Target: ribonuclease P protein component from a Cloacimonadota bacterium, possibly one domain of it.

Target sequence: MEEKSLQEEERRGGRNLLSLRKVNKIRKNSDFKEIFRSGKRKTGKNLTIIFIEKKGFKFGITFKKGVKSAVKRNRTKRRLTEIIRMRKELMKKDIHIVTHLSKTAIDLSFDELSGEFNHLLKDANIIE

Starting binder, 87 residues: QNEENLTPEQKTGKILLDFMDTQMLDLVDDGKLPKKRGEDFMKKPENIYNDVFSNSDDPSEAYQEVVDRQFDELSKLKKEAGVDDDQ

Predicted structure:
Amino acid sequence: MEEKSLQEEERRGGRNLLSLRKVNKIRKNSDFKEIFRSGKRKTGKNLTIIFIEKKGFKFGITFKKGVKSAVKRNRTKRRLTEIIRMRKELMKKDIHIVTHLSKTAIDLSFDELSGEFNHLLKDANIIE
Amino acid sequence: QNEENLTPEQKTGKILLDFMDTQMLDLVDDGKLPKKRGEDFMKKPENIYNDVFSNSDDPSEAYQEVVDRQFDELSKLKKEAGVDDDQ
């Protein structure tokens, strides 16, 4: 456990990029409506991404109705936020992106979640 | 009526409601709002949707009305919780 925490801290190189918080979160109702109304969708087994080309980088994480465990939601949200952070530097364009997670997404391993998210980004031509 | 038969606009509305529920759950999990208040918030769209859908010829318009009302409620609860709302 301690060694994993140290490795995670070492992987936090670019801590300024790891501050995906207030400025990088989608918060305005109008911005959210725009992305869902005009955005492109790519649907995987456990995730759907909805995204629009727009200046800057913003993200949102949503859970499908029925995901009741706060512990599992928070863990999945933290894992996905880290995955998004790692992929942000590979993105070919400015985007605003929302990820909609199914009930089964909370049971994925980190590698499974990362793999599916990465696959969707590639399918959407967001990364190489 | 089966959710699988929703129009694109209705699917969009449902995802927007899920987004608002996610934000509400974050406030409750952070201890900024009581659990019961969050539960009441999340149940409200179901009641409104049933009423508006029963009286509307356009289900997509009904979803939009529910979404708009819920965004207003969420904004009020965020102010109550002392959370900055990006203007």
């Amino acid at each position: 456990m301690e060694e994993k925490s140290l490795q995670e801290e070492e992987r936090r190189g670019g801590r300024n990029l790891l501050s995906l918080r207030k400025v990088n979160k989608i918060r305005k109702n109008s911005d959210f409506k725009e992305i869902f109304r005009s955005g492109k969708r790519k649907t995987g087994k456990n995730l759907t991404i909805i995204f629009i080309e727009k200046k800057g980088f913003k993200f949102g994480i949503t859970f499908k109705k029925g995901v009741k465990s706060a512990v599992k939601r928070n863990r999945t949200k933290r894992r996905l936020t880290e995955i998004i952070r790692m992929r942000k530097e590979l993105m070919k364009k400015d985007i605003h992106i929302v990820t909609h997670l199914s009930k089964t997404a909370i049971d994925l391993s980190f590698d499974e979640l990362s793999g599916e998210f990465n696959h969707l980004l590639k399918d959407a031509n967001i990364i190489e | 009526q089966n959710e699988e038969n929703l129009t694109p606009e209705q699917k969009t509305g449902k995802i927007l409601l899920d987004f608002m529920d996610t934000q509400m759950l974050d406030l409750v999990d952070d201890g900024k709002l009581p659990k019961k208040r969050g539960e009441d918030f999340m149940k409200k769209p179901e009641n409104i949707y049933n009423d508006v859908f029963s009286n509307s010829d356009d289900p997509s318009e009904a979803y939009q009305e529910v979404v708009d009302r819920q965004f207003d409620e969420l904004s009020k609860l965020k102010k109550e919780a002392g959370v900055d709302d990006d203007q």

Every structure, contact and binding effect described here was computed, not measured in a laboratory.

## Design 1: Phe19Leu + Asp86Glu

Phe19Leu, in the binder's helix 1, and Asp86Glu, in its C-terminal loop, left computed binding about where it was, so the starting design remained the working design. Phe19 had lain against the target's Phe32 and Thr62, and Leu19 kept both contacts. Asp86 had touched the target's Arg27 and Lys28 and formed a salt bridge with Arg27; Glu86 kept only Lys28. Leucine is also nonpolar, which probably explains why it could stand in for phenylalanine here.

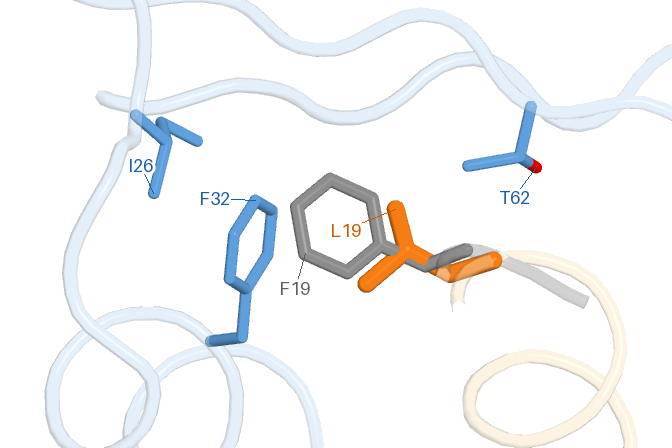
Close-up of Phe19Leu, with the old side chain in gray, the new one in orange and the target's Ile26, Phe32 and Thr62 in blue. Each close-up shows one of several predicted models, with close polar atoms joined by dashes; the discussion ignores those that don't recur across predictions.

## Design 2: Asp26Phe + Phe71Tyr

Asp26Phe in helix 1 and Phe71Tyr in helix 3 together made no real difference to predicted affinity, and neither was carried forward. Asp26 had formed a salt bridge with the target's Lys77. Phe26 gave that up but still touched Lys77 and added the target's Phe63. Tyr71 kept Phe71's contact with the target's Asn29 and lost the one with Lys33. The binder's Asp86 also lost its salt bridge with Arg27. The new contact between aromatic rings may have offset the lost charge pairing, but the pair of mutations cannot show this.

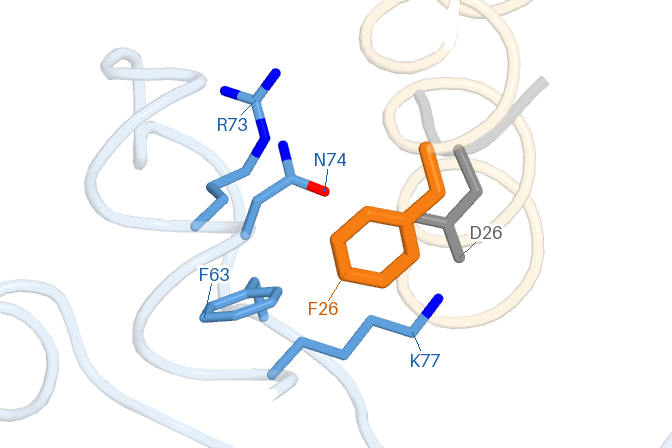
Close-up of Asp26Phe with the target's Phe63, Arg73, Asn74 and Lys77.

## Design 3: Leu16Lys + Phe19Leu

With Leu16Lys and Phe19Leu, both in helix 1, the design was predicted to bind worse, and the working design stayed as it was. Leu16 had rested on the target's Phe32 and Phe36; Lys16 held on to Phe36 only. Leu19 kept Phe32 and Thr62 and gained Phe36. The Asp86 salt bridge with Arg27 was lost as well. A charged lysine is a poor match for two phenylalanines, so Lys16 is the likelier culprit, especially as Phe19Leu had come at no predicted cost when paired with Asp86Glu. No design tested Lys16 alone.

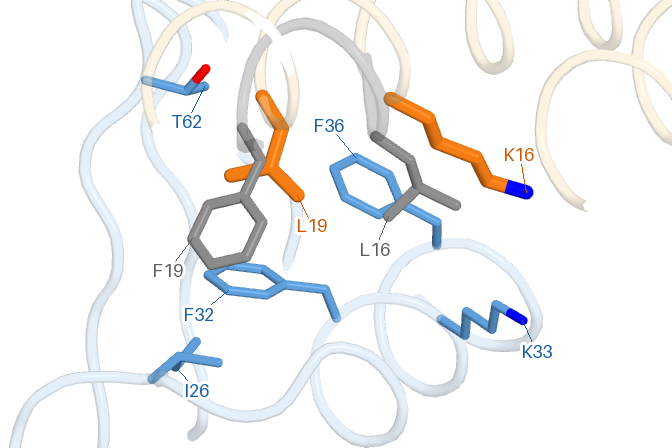
Close-up of Phe19Leu and Leu16Lys with the target's Ile26, Phe32, Lys33, Phe36 and Thr62.

## Design 4: Phe19Arg + Leu25Gln

Phe19Arg and Leu25Gln, again in helix 1, came out far worse in predicted binding and were dropped. In the working design, Phe19 covered the target's Phe32 and Thr62, while Leu25 lay against its Arg73. The model of the changed complex was too uncertain for any new contacts to be read from it. Arginine puts a positive charge where a nonpolar ring had sat beside Phe32, which may have been hard to accommodate. Because Leu25 changed too, the blame cannot be assigned.

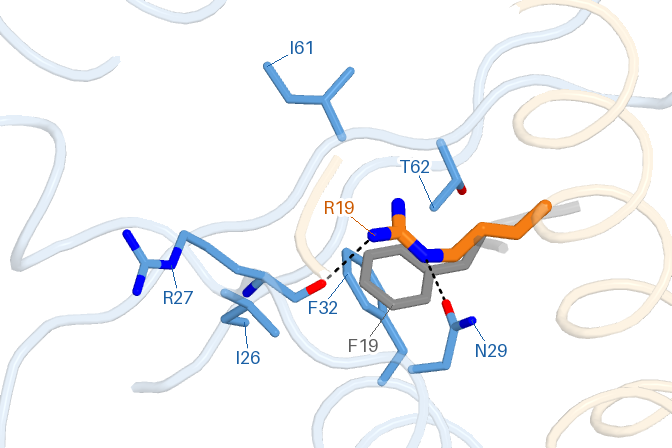
Close-up of Phe19Arg with the target's Ile26, Arg27, Asn29, Phe32, Ile61 and Thr62.

## Design 5: Phe71Asn + Ser75Arg

Two helix 3 mutations, Phe71Asn and Ser75Arg, ranked about level with the working design, which was kept. Phe71 had touched the target's Asn29 and Lys33. Asn71 lost Lys33 but formed a hydrogen bond with Asn29, a natural pairing of two polar side chains. Ser75 had made only slight contact with Asn29, and Arg75 made no lasting contact with the target. Elsewhere, Thr12 lost its hydrogen bond to the target's Arg41 and Asp86 its salt bridge with Arg27. The contacts do not make clear why these losses carried no predicted penalty.

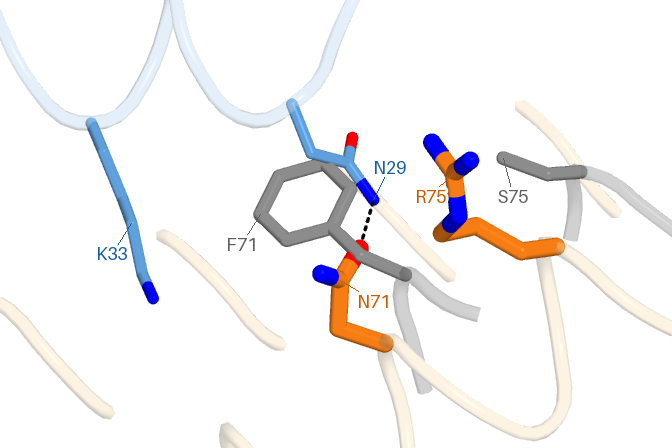
Close-up of Phe71Asn and Ser75Arg with the target's Asn29 and Lys33.

## Design 6: Asp18Ser + Asp86Glu

Asp18Ser in helix 1, joined with Asp86Glu in the C-terminal loop, brought no meaningful change in computed binding, and the working design stood. Asp18 had touched the target's Lys64 and hydrogen-bonded to the backbone of Lys65 and to His100. Ser18 lost His100 but kept the other two. Glu86 again touched Lys28 without the salt bridge to Arg27. Phe19 gained the target's Phe36, and Asp68 a salt bridge with Arg37. The surviving contacts with the two lysines may be why the smaller, uncharged serine was tolerated.

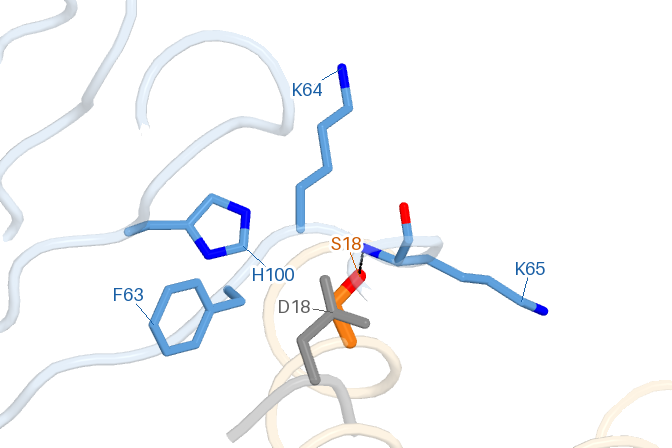
Close-up of Asp18Ser with the target's Phe63, Lys64, Lys65 and His100.

## Design 7: Phe71Ile

Phe71Ile, a single mutation in helix 3, was predicted to boost binding, and it was carried forward into the working design. Phe71 had touched the target's Asn29 and Lys33; Ile71 kept both and also reached Phe32. Three helix 1 residues gained contacts too: Leu16 with the target's Ile35, Phe19 with Ile26 and Met20 with Phe32. Asp86 lost its salt bridge with Arg27. The likeliest reason for the gain is the added nonpolar contact around Phe32.

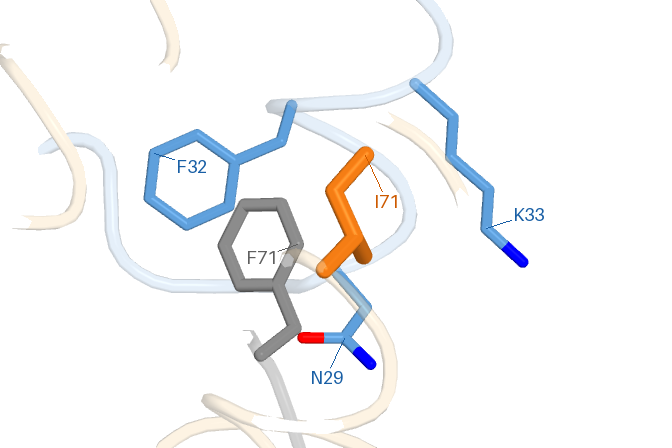
Close-up of Phe71Ile with the target's Asn29, Phe32 and Lys33.

## Design 8: Thr22Asn + Lys35Ser

Thr22Asn in helix 1 and Lys35Ser in helix 2 ranked better as a pair, and both joined the working design. Thr22 had touched the target's Thr62 and hydrogen-bonded to it. Asn22 did the same and added a hydrogen bond to the backbone of Phe63. Position 35 had no lasting contact with the target before or after. The extra hydrogen bond from the polar asparagine is a plausible source of the gain, but Lys35Ser was never tested apart from it.

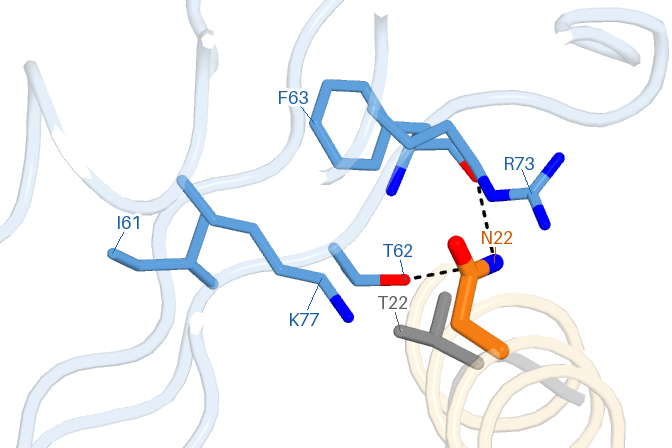
Close-up of Thr22Asn with the target's Ile61, Thr62, Phe63, Arg73 and Lys77.

## Design 9: Ile15Leu + Asp18Ser

Ile15Leu and Asp18Ser, both in helix 1, sharply diminished predicted binding, so the working design was unchanged. Ile15 had touched the target's Thr48, Ile50 and His100; Leu15 kept His100, lost the other two and met Phe36 instead. Asp18 had touched Lys64 and hydrogen-bonded to His100, with its backbone bonded to Thr62. Ser18 kept only faint contact with this region. The whole binder also shifted on the target. Serine's short, uncharged side chain may have been too little to hold the lysine-rich edge, but the two mutations cannot be separated.

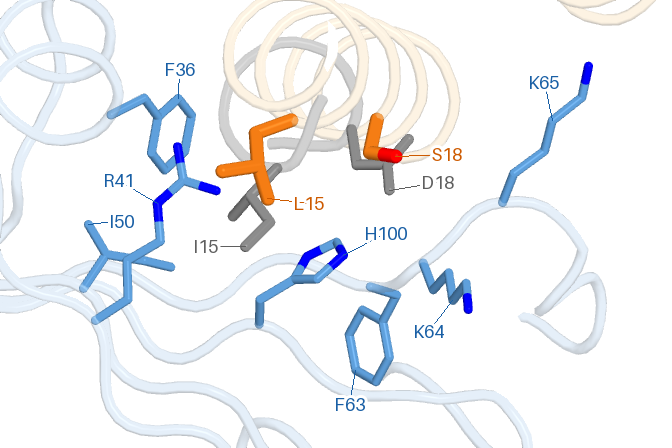
Close-up of Asp18Ser and Ile15Leu with the target's Phe36, Arg41, Ile50, Phe63, Lys64, Lys65 and His100.

## Design 10: Asp18Gln

Asp18Gln, alone in helix 1, caused a large drop in predicted affinity and was not kept. Gln18 preserved the hydrogen bond to the target's His100 and the backbone's bond to Thr62, but lost contact with Lys64. Nearby, Gln23 lost its hydrogen bond to the backbone of the target's Ile26, while Asp86 gained contact with Lys28. Glutamine is polar but uncharged, so it probably suited the lysine side of this site less well than aspartate.

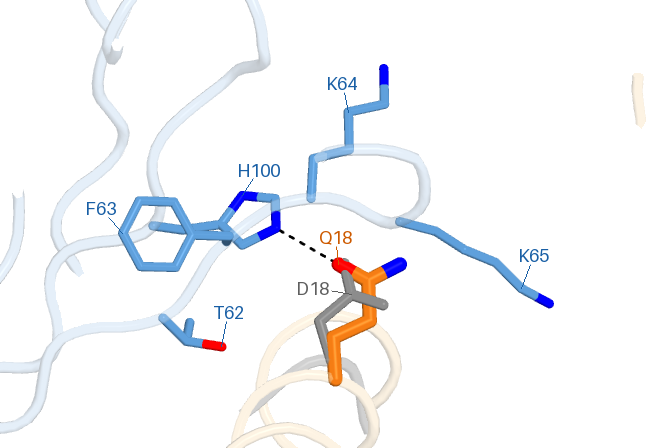
Close-up of Asp18Gln with the target's Thr62, Phe63, Lys64, Lys65 and His100.

## Design 11: Thr12Ser

Thr12Ser, near the start of helix 1, was predicted to bind worse, and threonine stayed. Thr12 had touched the target's Phe36 and Ile50 and hydrogen-bonded to Arg41; Ser12 kept only Phe36. Ile15 also lost the target's Thr48, Phe19 lost Val98 and Met20 lost Phe32, while Asp86 gained Lys28. Serine lacks threonine's methyl group, which may explain the weaker nonpolar contact.

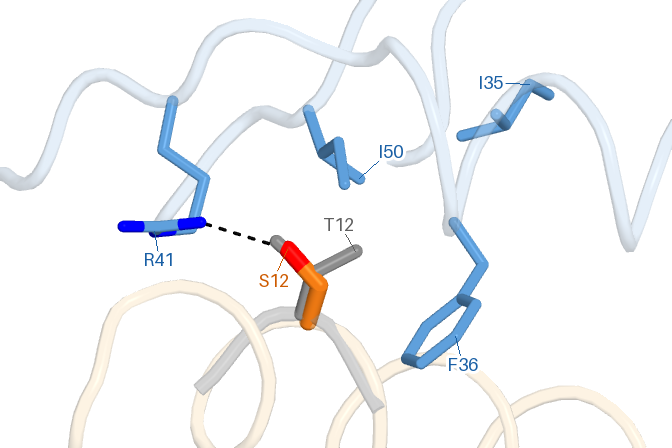
Close-up of Thr12Ser with the target's Ile35, Phe36, Arg41 and Ile50.

## Design 12: Asp86Glu

On its own in the C-terminal loop, Asp86Glu raised computed binding and entered the working design. Asp86 by now touched the target's Asn29 and hydrogen-bonded to it. Glu86 kept contact with Asn29, bonded to its backbone instead, and also reached Lys28. Glutamate carries the same charge on a longer side chain, which probably helped it span both residues.

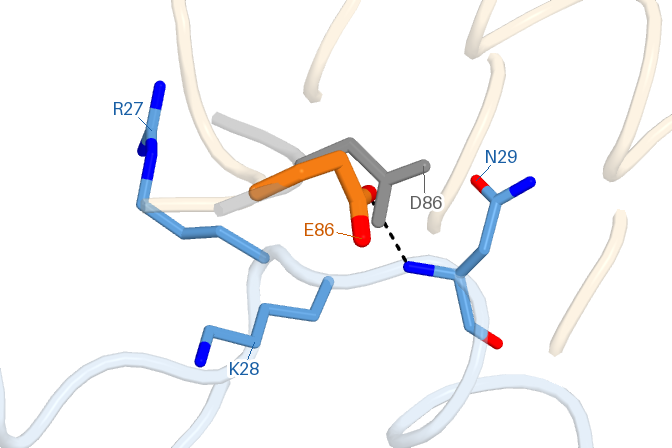
Close-up of Asp86Glu with the target's Arg27, Lys28 and Asn29.

## Design 13: Ile71Phe

Ile71Phe, which restored the starting residue in helix 3, ranked far worse than the working design, so isoleucine stayed. Phe71 kept the target's Asn29 and Lys33 but lost Phe32. The binder shifted, and the backbone of Pro8 lost its hydrogen bond to Arg41. Ile15 gained Phe36, Asn22 gained Phe63 and Leu25 gained Arg73, without making up the predicted loss. The missing nonpolar contact with Phe32 is one likely factor.

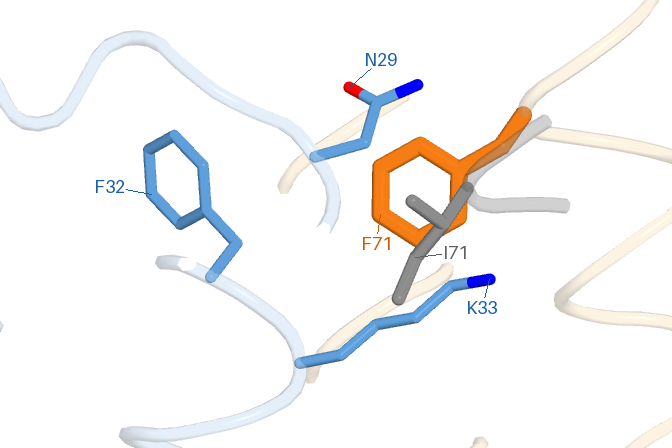
Close-up of Ile71Phe with the target's Asn29, Phe32 and Lys33.

## Design 14: Gln23Arg

Gln23Arg in helix 1 was predicted to bind much worse and was discarded. Gln23 had hydrogen-bonded to the backbone of the target's Ile26 and touched Phe32. Arg23 lost both and sat close to the target's Arg27. Arg41 lost hydrogen bonds from Thr12 and the backbone of Pro8, and Asp21 lost its salt bridge with Lys65. Repulsion between two positive charges is a reasonable explanation.

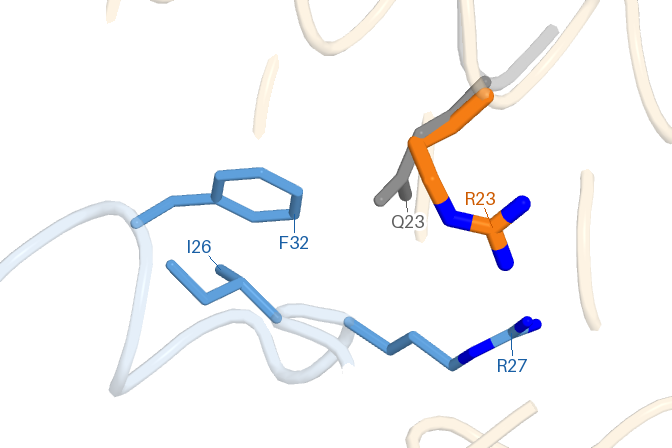
Close-up of Gln23Arg with the target's Ile26, Arg27 and Phe32.

## Design 15: Ile71Tyr

Ile71Tyr in helix 3 strongly decreased predicted affinity, and the working design kept Ile71. Where isoleucine had touched the target's Asn29, Phe32 and Lys33, Tyr71 only grazed Asn29 and Lys33. The binder shifted, again losing the Pro8 backbone bond to Arg41, while Thr12 gained Arg37, Ile15 gained Phe36 and Leu16 gained Lys33. Tyrosine's bulk and polar hydroxyl may have fitted poorly beside Phe32.

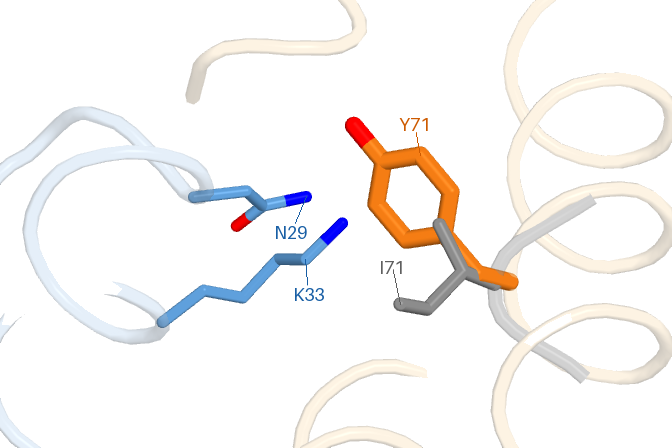
Close-up of Ile71Tyr with the target's Asn29 and Lys33, the old binder laid onto the new pose.

## Design 16: Pro45Met + Ile71Phe

Pro45Met in helix 2, combined with Ile71Phe in helix 3, was predicted to bind better, and both were carried forward. Position 45 had no lasting contact with the target before or after. This time Phe71 touched Phe32 and Phe36 as well as Asn29 and Lys33, a good match of aromatic rings. Asp18 gained His100, Phe19 gained Phe36 and Asp21 gained Lys65, though Thr12 lost Phe36 and Ile50. Ile71Phe alone had ranked far worse, so the pairing mattered; how Met45 might help from outside the interface is not clear from the contacts.

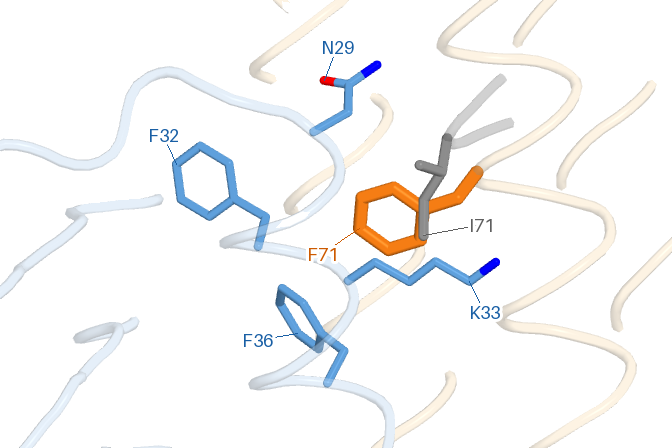
Close-up of Ile71Phe with the target's Asn29, Phe32, Lys33 and Phe36.

## The best design

The last working design was the overall best, and ranked far better than the start in predicted binding. It differed from the start by Thr22Asn, Lys35Ser, Pro45Met and Asp86Glu, with phenylalanine back at position 71.

Final binder: QNEENLTPEQKTGKILLDFMDNQMLDLVDDGKLPSKRGEDFMKKMENIYNDVFSNSDDPSEAYQEVVDRQFDELSKLKKEAGVDDEQ

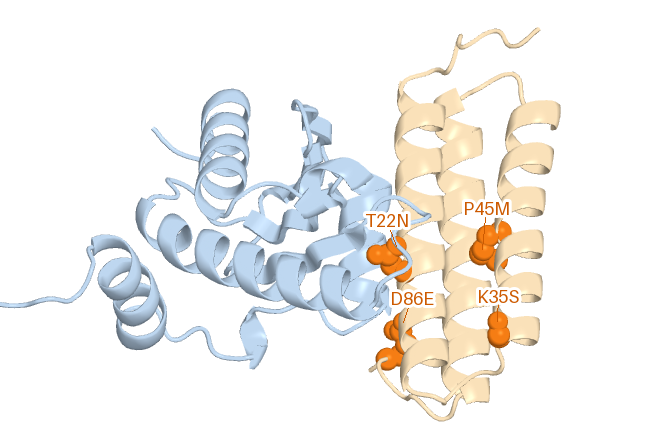
The whole final complex, with the target in pale blue, the binder in pale orange and the side chains that differ from the start as orange spheres.

## What this target wants from a binder

The predictions favor a nonpolar face set against the target's Phe32 and Phe36, ringed by polar and acidic side chains. Position 71 does best with isoleucine or phenylalanine, provided it reaches Phe32; tyrosine failed to do so and ranked far worse when tested alone. Leucine at 16 and a nonpolar residue at 19 suit the same patch. Lysine at 16 and arginine at 19 look unwise, though both were tested only in pairs. Threonine is favored at 12, and isoleucine at 15 more tentatively.

Around this patch the target is rich in lysine and arginine. Aspartate is the safest choice at 18, near Lys64, Lys65 and His100: glutamine ranked far worse, and serine gave mixed results in pairs. Asp29 and Asp68 pair with Arg73 and with Lys33 and Arg37 in the final model, but were never varied. Asp26 pairs with Lys77, yet its one replacement, in a pair, cost nothing. Glutamate at 86 helped when tested alone, though it made no difference in two earlier pairs. Asparagine at 22 looks useful for its hydrogen bonds, and glutamine at 23 is favored over arginine, which crowds Arg27.

The predictions also warn against judging a mutation from one setting: phenylalanine at 71 ranked far worse or better depending on what accompanied it.